# Editing a minibinder against a Burkholderiales DUF5666 protein

The target, a DUF5666 domain-containing protein from Burkholderiales (possibly a single domain of it): MKRLLTTTLAAAALCGGLAWAHGDEKARHGGLVQMAGEVKFELVTKGDTVELYLDDHGQTMPTSKLSGKLTVLSGSSKSEAKLEPATGDKLVAKGVKLSKGDKVIALVTTEDKKTSSARFVIK

The starting 63-residue minibinder: SPEAESLMRNAEKLMEEIGRRAGGEQAAKLRKLRAAYEKFKREDPDNPKAAEKILIELQLLAD

Here is the predicted structure of the unmutated complex.
Amino acid sequence: MKRLLTTTLAAAALCGGLAWAHGDEKARHGGLVQMAGEVKFELVTKGDTVELYLDDHGQTMPTSKLSGKLTVLSGSSKSEAKLEPATGDKLVAKGVKLSKGDKVIALVTTEDKKTSSARFVIK
Amino acid sequence: SPEAESLMRNAEKLMEEIGRRAGGEQAAKLRKLRAAYEKFKREDPDNPKAAEKILIELQLLAD
């Protein structure tokens, strides 16, 4: 038996929300950055469209087989939006208008059913 | 369910991290979420949607 289980890669949703001031990981797309273990989540807002990019060990994760969800808390109002793969390099949620102070939880599930999540506060 | 197991591991880690720092109202909300999590484990542990809901609530509490 091997104790080396590499299949537990970055799917662990390590406390990205508690580490919300990770200044050592830079945005590649001009968005908000949060780390979930070794996975960098970058959230970009373009009007009523939200884009999510994921980097694993410095490499953009292919998104075609990923699924995801945003949960948005705006004041006391909670809503959800599905993240859909787009262009191979991002997940996109349409019809999501974010305001300053909103909390956004991005949850991503890989093909092998590992999950990662990060929390953002919109500025 | 591998998805439920992954969500449960993530929730447990987040509960531990919040618990080290929580006080006052946050600690009370964490106790309620821990109770809900223990109920989920007893009654419906293979349901990834139930596990996901708990994880999302923990993420919202972490602030």

The site lies across the target's β-strands, where nonpolar Leu73, Ile105 and Leu107 sit among polar Thr71, Thr115 and Ser117, several lysines and Arg119. The binder's first helix rests by target Thr115, while its third covers the nonpolar patch. Every structure and binding effect here is computed, not measured.

Each mutant is built on the template, the best design so far, and compared with it. Residues numbered above 63 always belong to the target.

## N10Y and K13Y

What do two tyrosines do in helix 1?

Result: The mutant is predicted to bind much more weakly. Binder Asn10 normally hydrogen-bonds to the backbone and side chain of target Thr115, while binder Lys13 grazes target Leu14. The mutant has no reliable placement, so the cause is unclear.

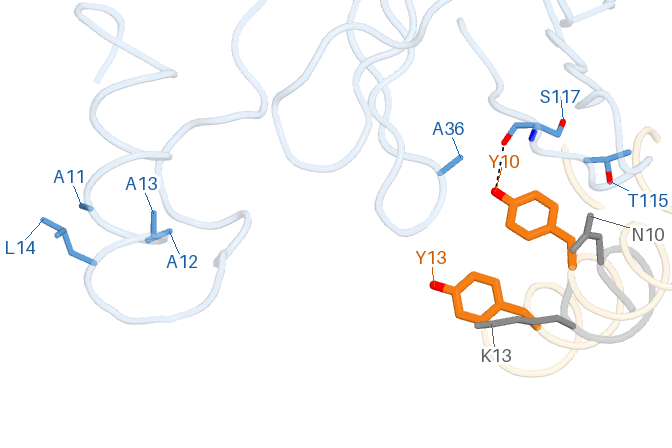
N10Y and K13Y near target Leu14, Thr115 and Ser117, with old side chains gray, new ones orange and target residues blue. Each close-up shows one of several predicted models, with close polar atoms joined by dashes; the description keeps to bonds found in a majority of the models.

## E3W and N10W

Is there room for tryptophans along this helix?

Result: Predicted binding is far weaker. In the template, Glu3 rests against target Thr109 and Asn10 holds Thr115. The large rings may crowd this surface, but the modelled complex is too uncertain to tell.

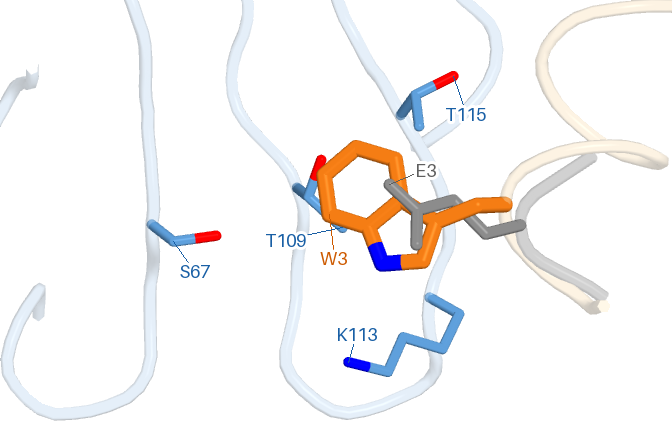
E3W overlaid on the template's pose, beside target Thr109, Lys113 and Thr115.

## N10V

How does a compact valine fare at position 10?

Result: This edit alone is predicted to weaken binding greatly. Valine's side chain cannot hydrogen-bond and only brushes target Thr115 and Ser117. Binder Ser6 also loses its bond to the Thr115 side chain, suggesting that these polar contacts support each other.

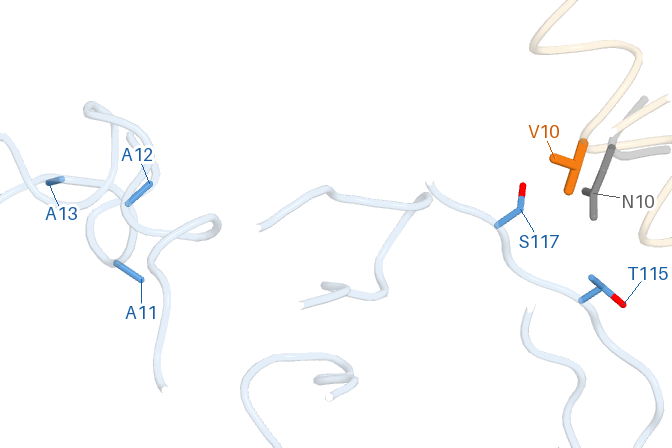
N10V beside target Thr115 and Ser117.

## K32A and L60F

What follows from trimming a helix 2 lysine and adding a ring to helix 3?

Result: The mutant is predicted to bind about as tightly as the template, which stays. Position 32 makes no lasting target contact either way. Phe60 keeps leucine's contacts with target Leu73 and Ile105 and adds Thr71 and Lys103, with no evident net gain.

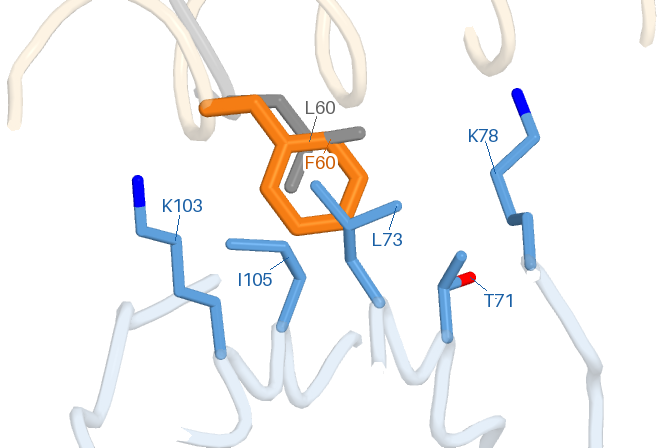
L60F among target Thr71, Leu73, Lys103 and Ile105.

## E57L

Can leucine replace a glutamate in helix 3?

Result: Weaker binding is predicted. Binder Glu57 forms a salt bridge with target Lys78, which the uncharged leucine hardly reaches. Losing that charge pair is the likely cost.

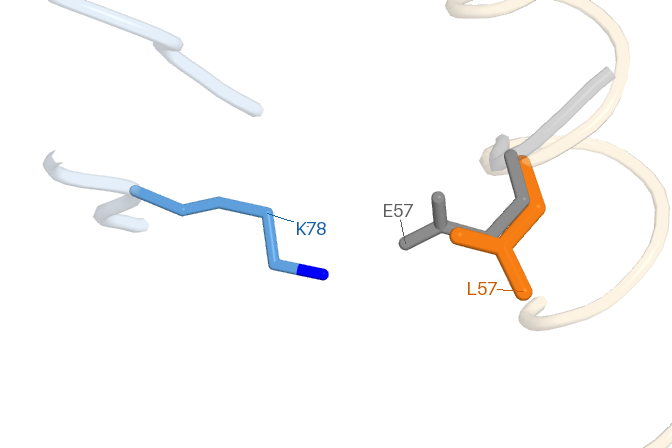
E57L beside target Lys78.

## P2A

What if alanine replaces the proline at the start of helix 1?

Result: The mutant is predicted to bind more tightly and becomes the template. Pro2 leans on target Lys113, whereas Ala2 only skims it, so contacts do not explain the gain. Alanine may let the helix end settle more comfortably.

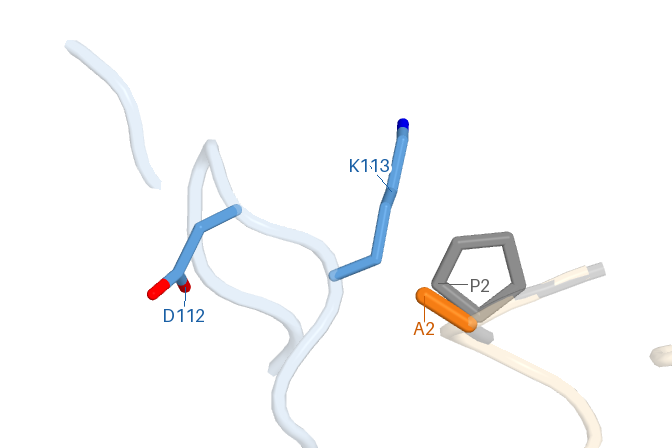
P2A near target Asp112 and Lys113.

## E3Q and N10Q

How do two glutamines suit helix 1?

Result: They are predicted to weaken binding. Gln3 settles against target Lys113, which Glu3 only grazes. Gln10 keeps the Thr115 backbone bond but trades the side-chain bond for one to Ser117. Despite new contacts elsewhere, binder Ser6 loses a Thr115 bond and Ile56 leaves Ile105, perhaps because the longer amide alters the fit.

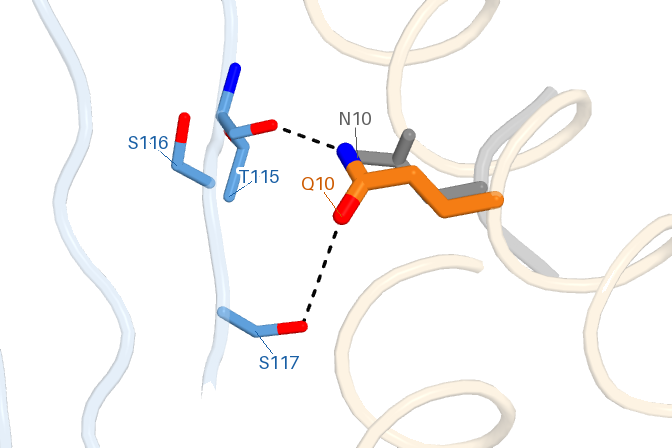
N10Q alongside target Thr115, Ser116 and Ser117.

## L55F

What does a larger side chain do at position 55 in helix 3?

Result: This mutant is predicted to bind more weakly. Phe55 presses against target Leu107 and Ser117, which leucine scarcely meets, and binder Gln59 and Asp63 gain contacts. However, Asn10 loses its bond to the Thr115 backbone, which may outweigh those additions.

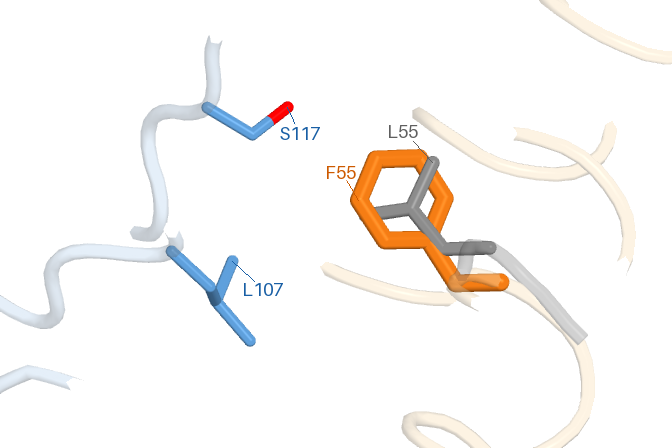
L55F beside target Leu107 and Ser117.

## N10Y and L60E

What about tyrosine at 10 with glutamate at 60?

Result: Predicted binding drops sharply, and no dependable arrangement emerges. The edits remove both the amide that holds target Thr115 and the leucine lying against Leu73, Lys78 and Ile105. Either loss could be responsible.

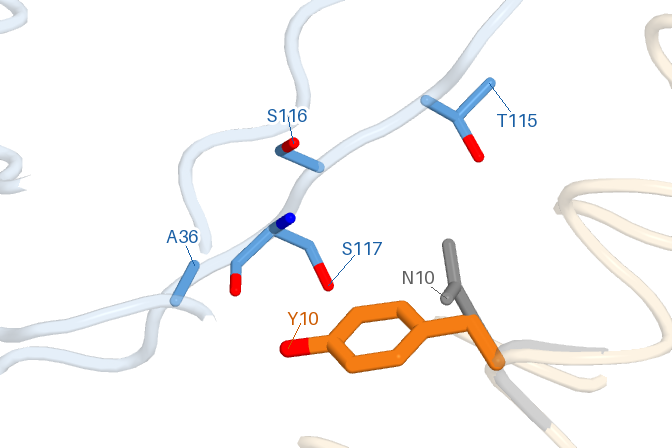
N10Y overlaid on the template's pose, near target Thr115, Ser116 and Ser117.

## A2R and L60Y

How do arginine at 2 and tyrosine at 60 combine?

Result: The pair is predicted to bind far more weakly. Arg2, like alanine, makes only glancing contact, while Tyr60 keeps leucine's partners and adds target Thr71 and Lys103. The contacts offer no clear explanation, though a positive charge near Lys113 or a partly buried hydroxyl could be costly.

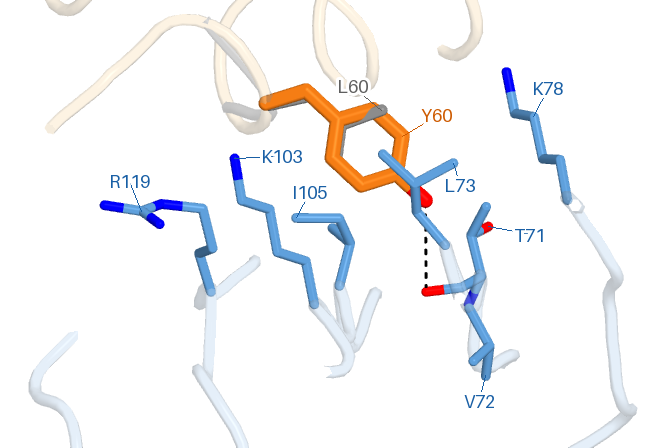
L60Y near target Thr71, Leu73, Lys103 and Ile105, with the template overlaid on the new pose.

## S6E and R9K

Can helix 1 take glutamate at 6 and lysine at 9?

Result: Much weaker binding is predicted, with no trustworthy placement. Binder Arg9 has no stable target partner, but Ser6 hydrogen-bonds to the backbone and side chain of Thr115. Glutamate may be too long for that role, although neither edit is tested alone.

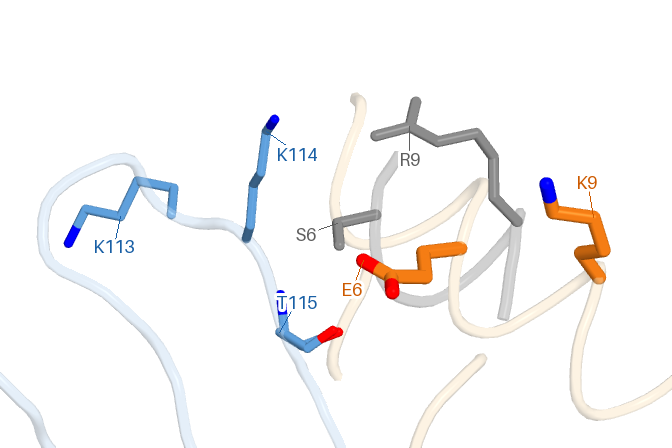
S6E and R9K near target Lys113, Lys114 and Thr115.

## A2K and L7Q

What happens when two nonpolar helix 1 residues turn polar?

Result: The mutant is predicted to bind much more weakly. Leu7 touches target Leu107 and Thr115, whereas Gln7 keeps only Thr115. Lys2 remains peripheral, by Asp112 and Lys113. Lost hydrophobic contact and added positive charge could both contribute.

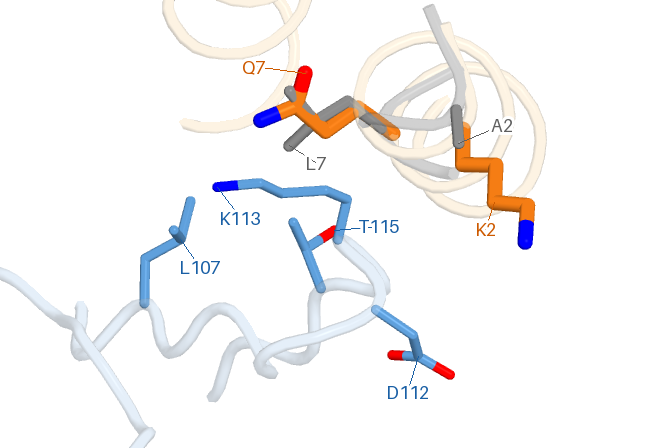
L7Q and A2K with target Leu107, Asp112, Lys113 and Thr115.

## N10T

Can threonine, also small and polar, stand in for Asn10?

Result: Binding is predicted to be far weaker. Thr10 makes no lasting target contact, the binder shifts, and its Ile56 leaves target Ile105. Threonine probably lacks the reach to reproduce asparagine's bonds to Thr115.

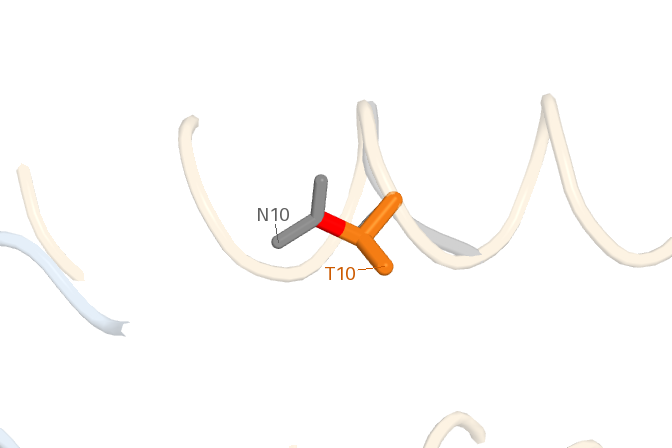
N10T, with the template overlaid on the new pose and no target residue near enough to draw.

## N47D and E57M

What do a loop aspartate and a helix 3 methionine bring?

Result: The prediction is weaker binding. Position 47 stays off the interface, while Met57 gives up the salt bridge to target Lys78. Together with E57L, this suggests that the charge at 57 matters.

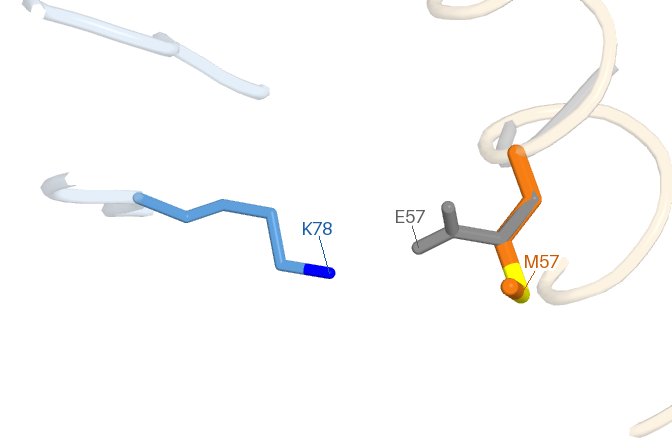
E57M beside target Lys78.

## Q59Y and L60I

How does helix 3 respond to neighboring tyrosine and isoleucine?

Result: This mutant is predicted to bind more weakly. Tyr59 retains glutamine's contacts with target Ile105 and Ser117 and extends along Ala118 and Arg119, but Ile60 keeps only Leu73. The binder shifts, breaking the Glu57 bridge to Lys78 and bringing its Glu52 near target Glu80, both plausible penalties.

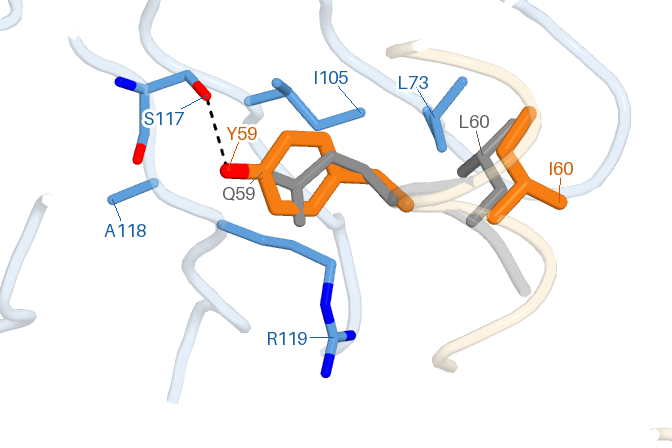
Q59Y and L60I near target Leu73, Ile105, Ser117 and Arg119, with the template overlaid on the new pose.

## E3Y and A62L

What comes of adding bulk near both ends of the binder?

Result: Predicted binding weakens. Tyr3 lies against target Thr109 and Thr115, and Leu62 meets Arg119 and hydrogen-bonds to it through its own backbone. The original residues make only faint contact, so the contacts leave this loss unexplained.

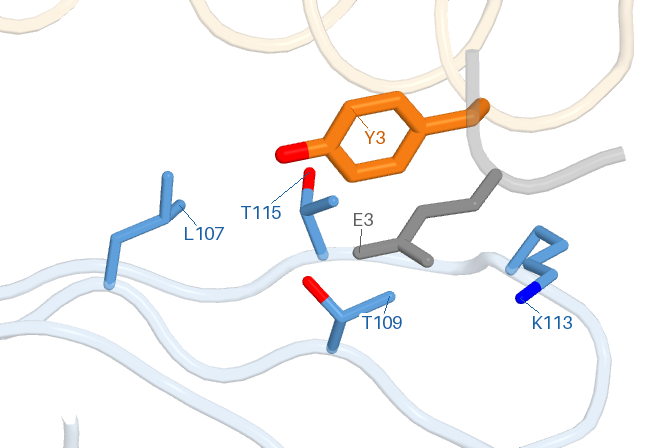
E3Y among target Leu107, Thr109, Lys113 and Thr115.

## L60F and D63Q

How does Phe60 fare alongside a terminal glutamine?

Result: The mutant is predicted to bind more tightly, and both edits join the template. Phe60 again reaches target Thr71, Leu73, Lys103 and Ile105. Where Asp63 only skims Lys103 and Arg119, Gln63 nestles against both and hydrogen-bonds to the Phe120 backbone. Binder Gln59 and Ala62 also gain contacts with Arg119. Since L60F changes little alongside K32A, the gain may need Gln63, but that edit is never isolated.

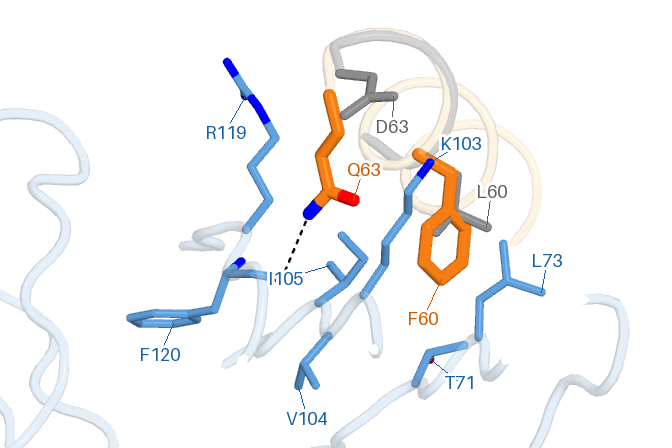
L60F and D63Q with target Leu73, Lys103, Ile105, Arg119 and Phe120.

## N10H

Can histidine do the job of Asn10?

Result: Much weaker binding is predicted. His10 bonds to the backbone and side chain of target Thr115, as asparagine does, and rests against it too. The contacts do not account for the drop, but the larger ring may fit only with strain.

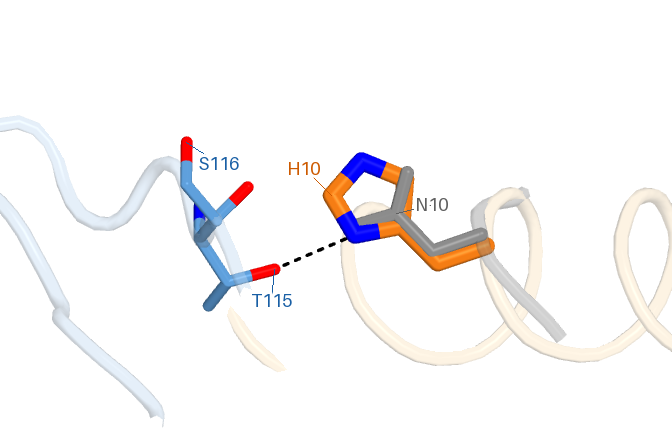
N10H beside target Thr115 and Ser116.

## E3L and Q59E

What if helix 1 loses a glutamate and helix 3 gains one?

Result: Tighter binding is predicted, and both edits are carried forward. Glu59 keeps glutamine's contacts with target Ile105 and Ser117 and turns a hydrogen bond with Arg119 into a salt bridge. Leu3 meets Thr109 more lightly than Glu3 does, while binder Ala2 settles onto Lys113. The new charge pair is a plausible reason, though the two edits cannot be separated.

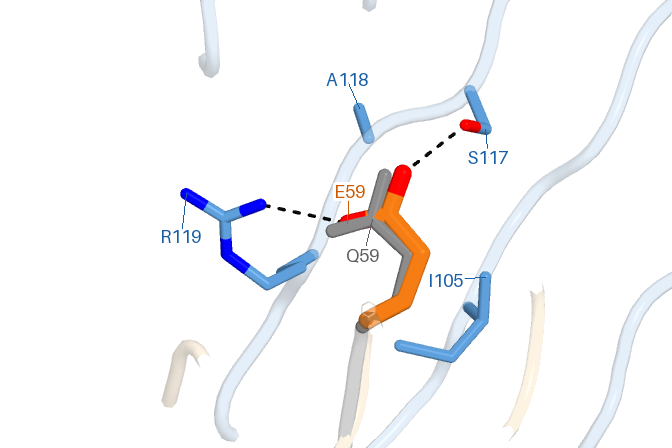
Q59E with target Ile105, Ser117, Ala118 and Arg119.

## The design with P2A, E3L, Q59E, L60F and D63Q

The best design overall: SALAESLMRNAEKLMEEIGRRAGGEQAAKLRKLRAAYEKFKREDPDNPKAAEKILIELEFLAQ

It is predicted to bind far more tightly than the starting design, with a confidently modelled interface.

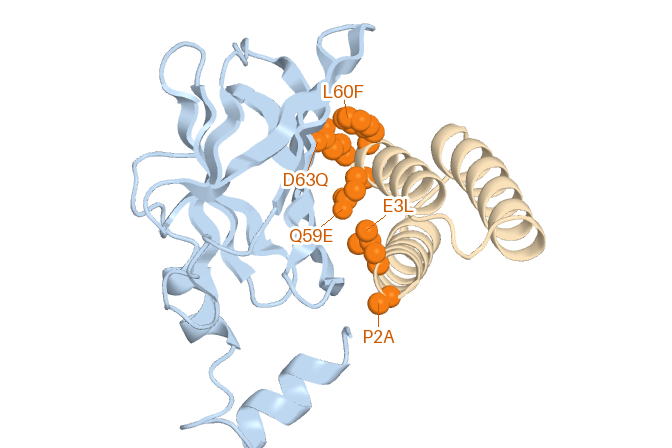
The final complex, with the target pale blue, the binder pale orange and side chains that differ from the start as orange spheres.

## What this target wants from a binder

In helix 1, the predictions favor Ser6 and Asn10 hydrogen-bonding to target Thr115, with nonpolar Leu7 against Leu107. Every mutant that replaces Asn10 fares worse, whether the newcomer is aromatic, branched or polar, so asparagine's exact size and geometry seem to matter. Alanine is preferred to proline at position 2.

In helix 3, they favor hydrophobic Ile56 and Phe60 over the patch formed by target Thr71, Leu73 and Ile105. Around it, binder glutamates meet the target's positive charges: Glu52 pairs with Lys69, Glu57 with Lys78, and both Glu59 and helix 1's Glu17 with Arg119. At the terminus, Gln63 adds a bond to the Phe120 backbone.

The predictions argue against removing the charge at 57 or adding a ring at 55. Positive residues at 2 also look unfavorable, though they appear only in paired edits. Extra contact is no guarantee of tighter predicted binding, particularly when it costs a Thr115 hydrogen bond or a salt bridge.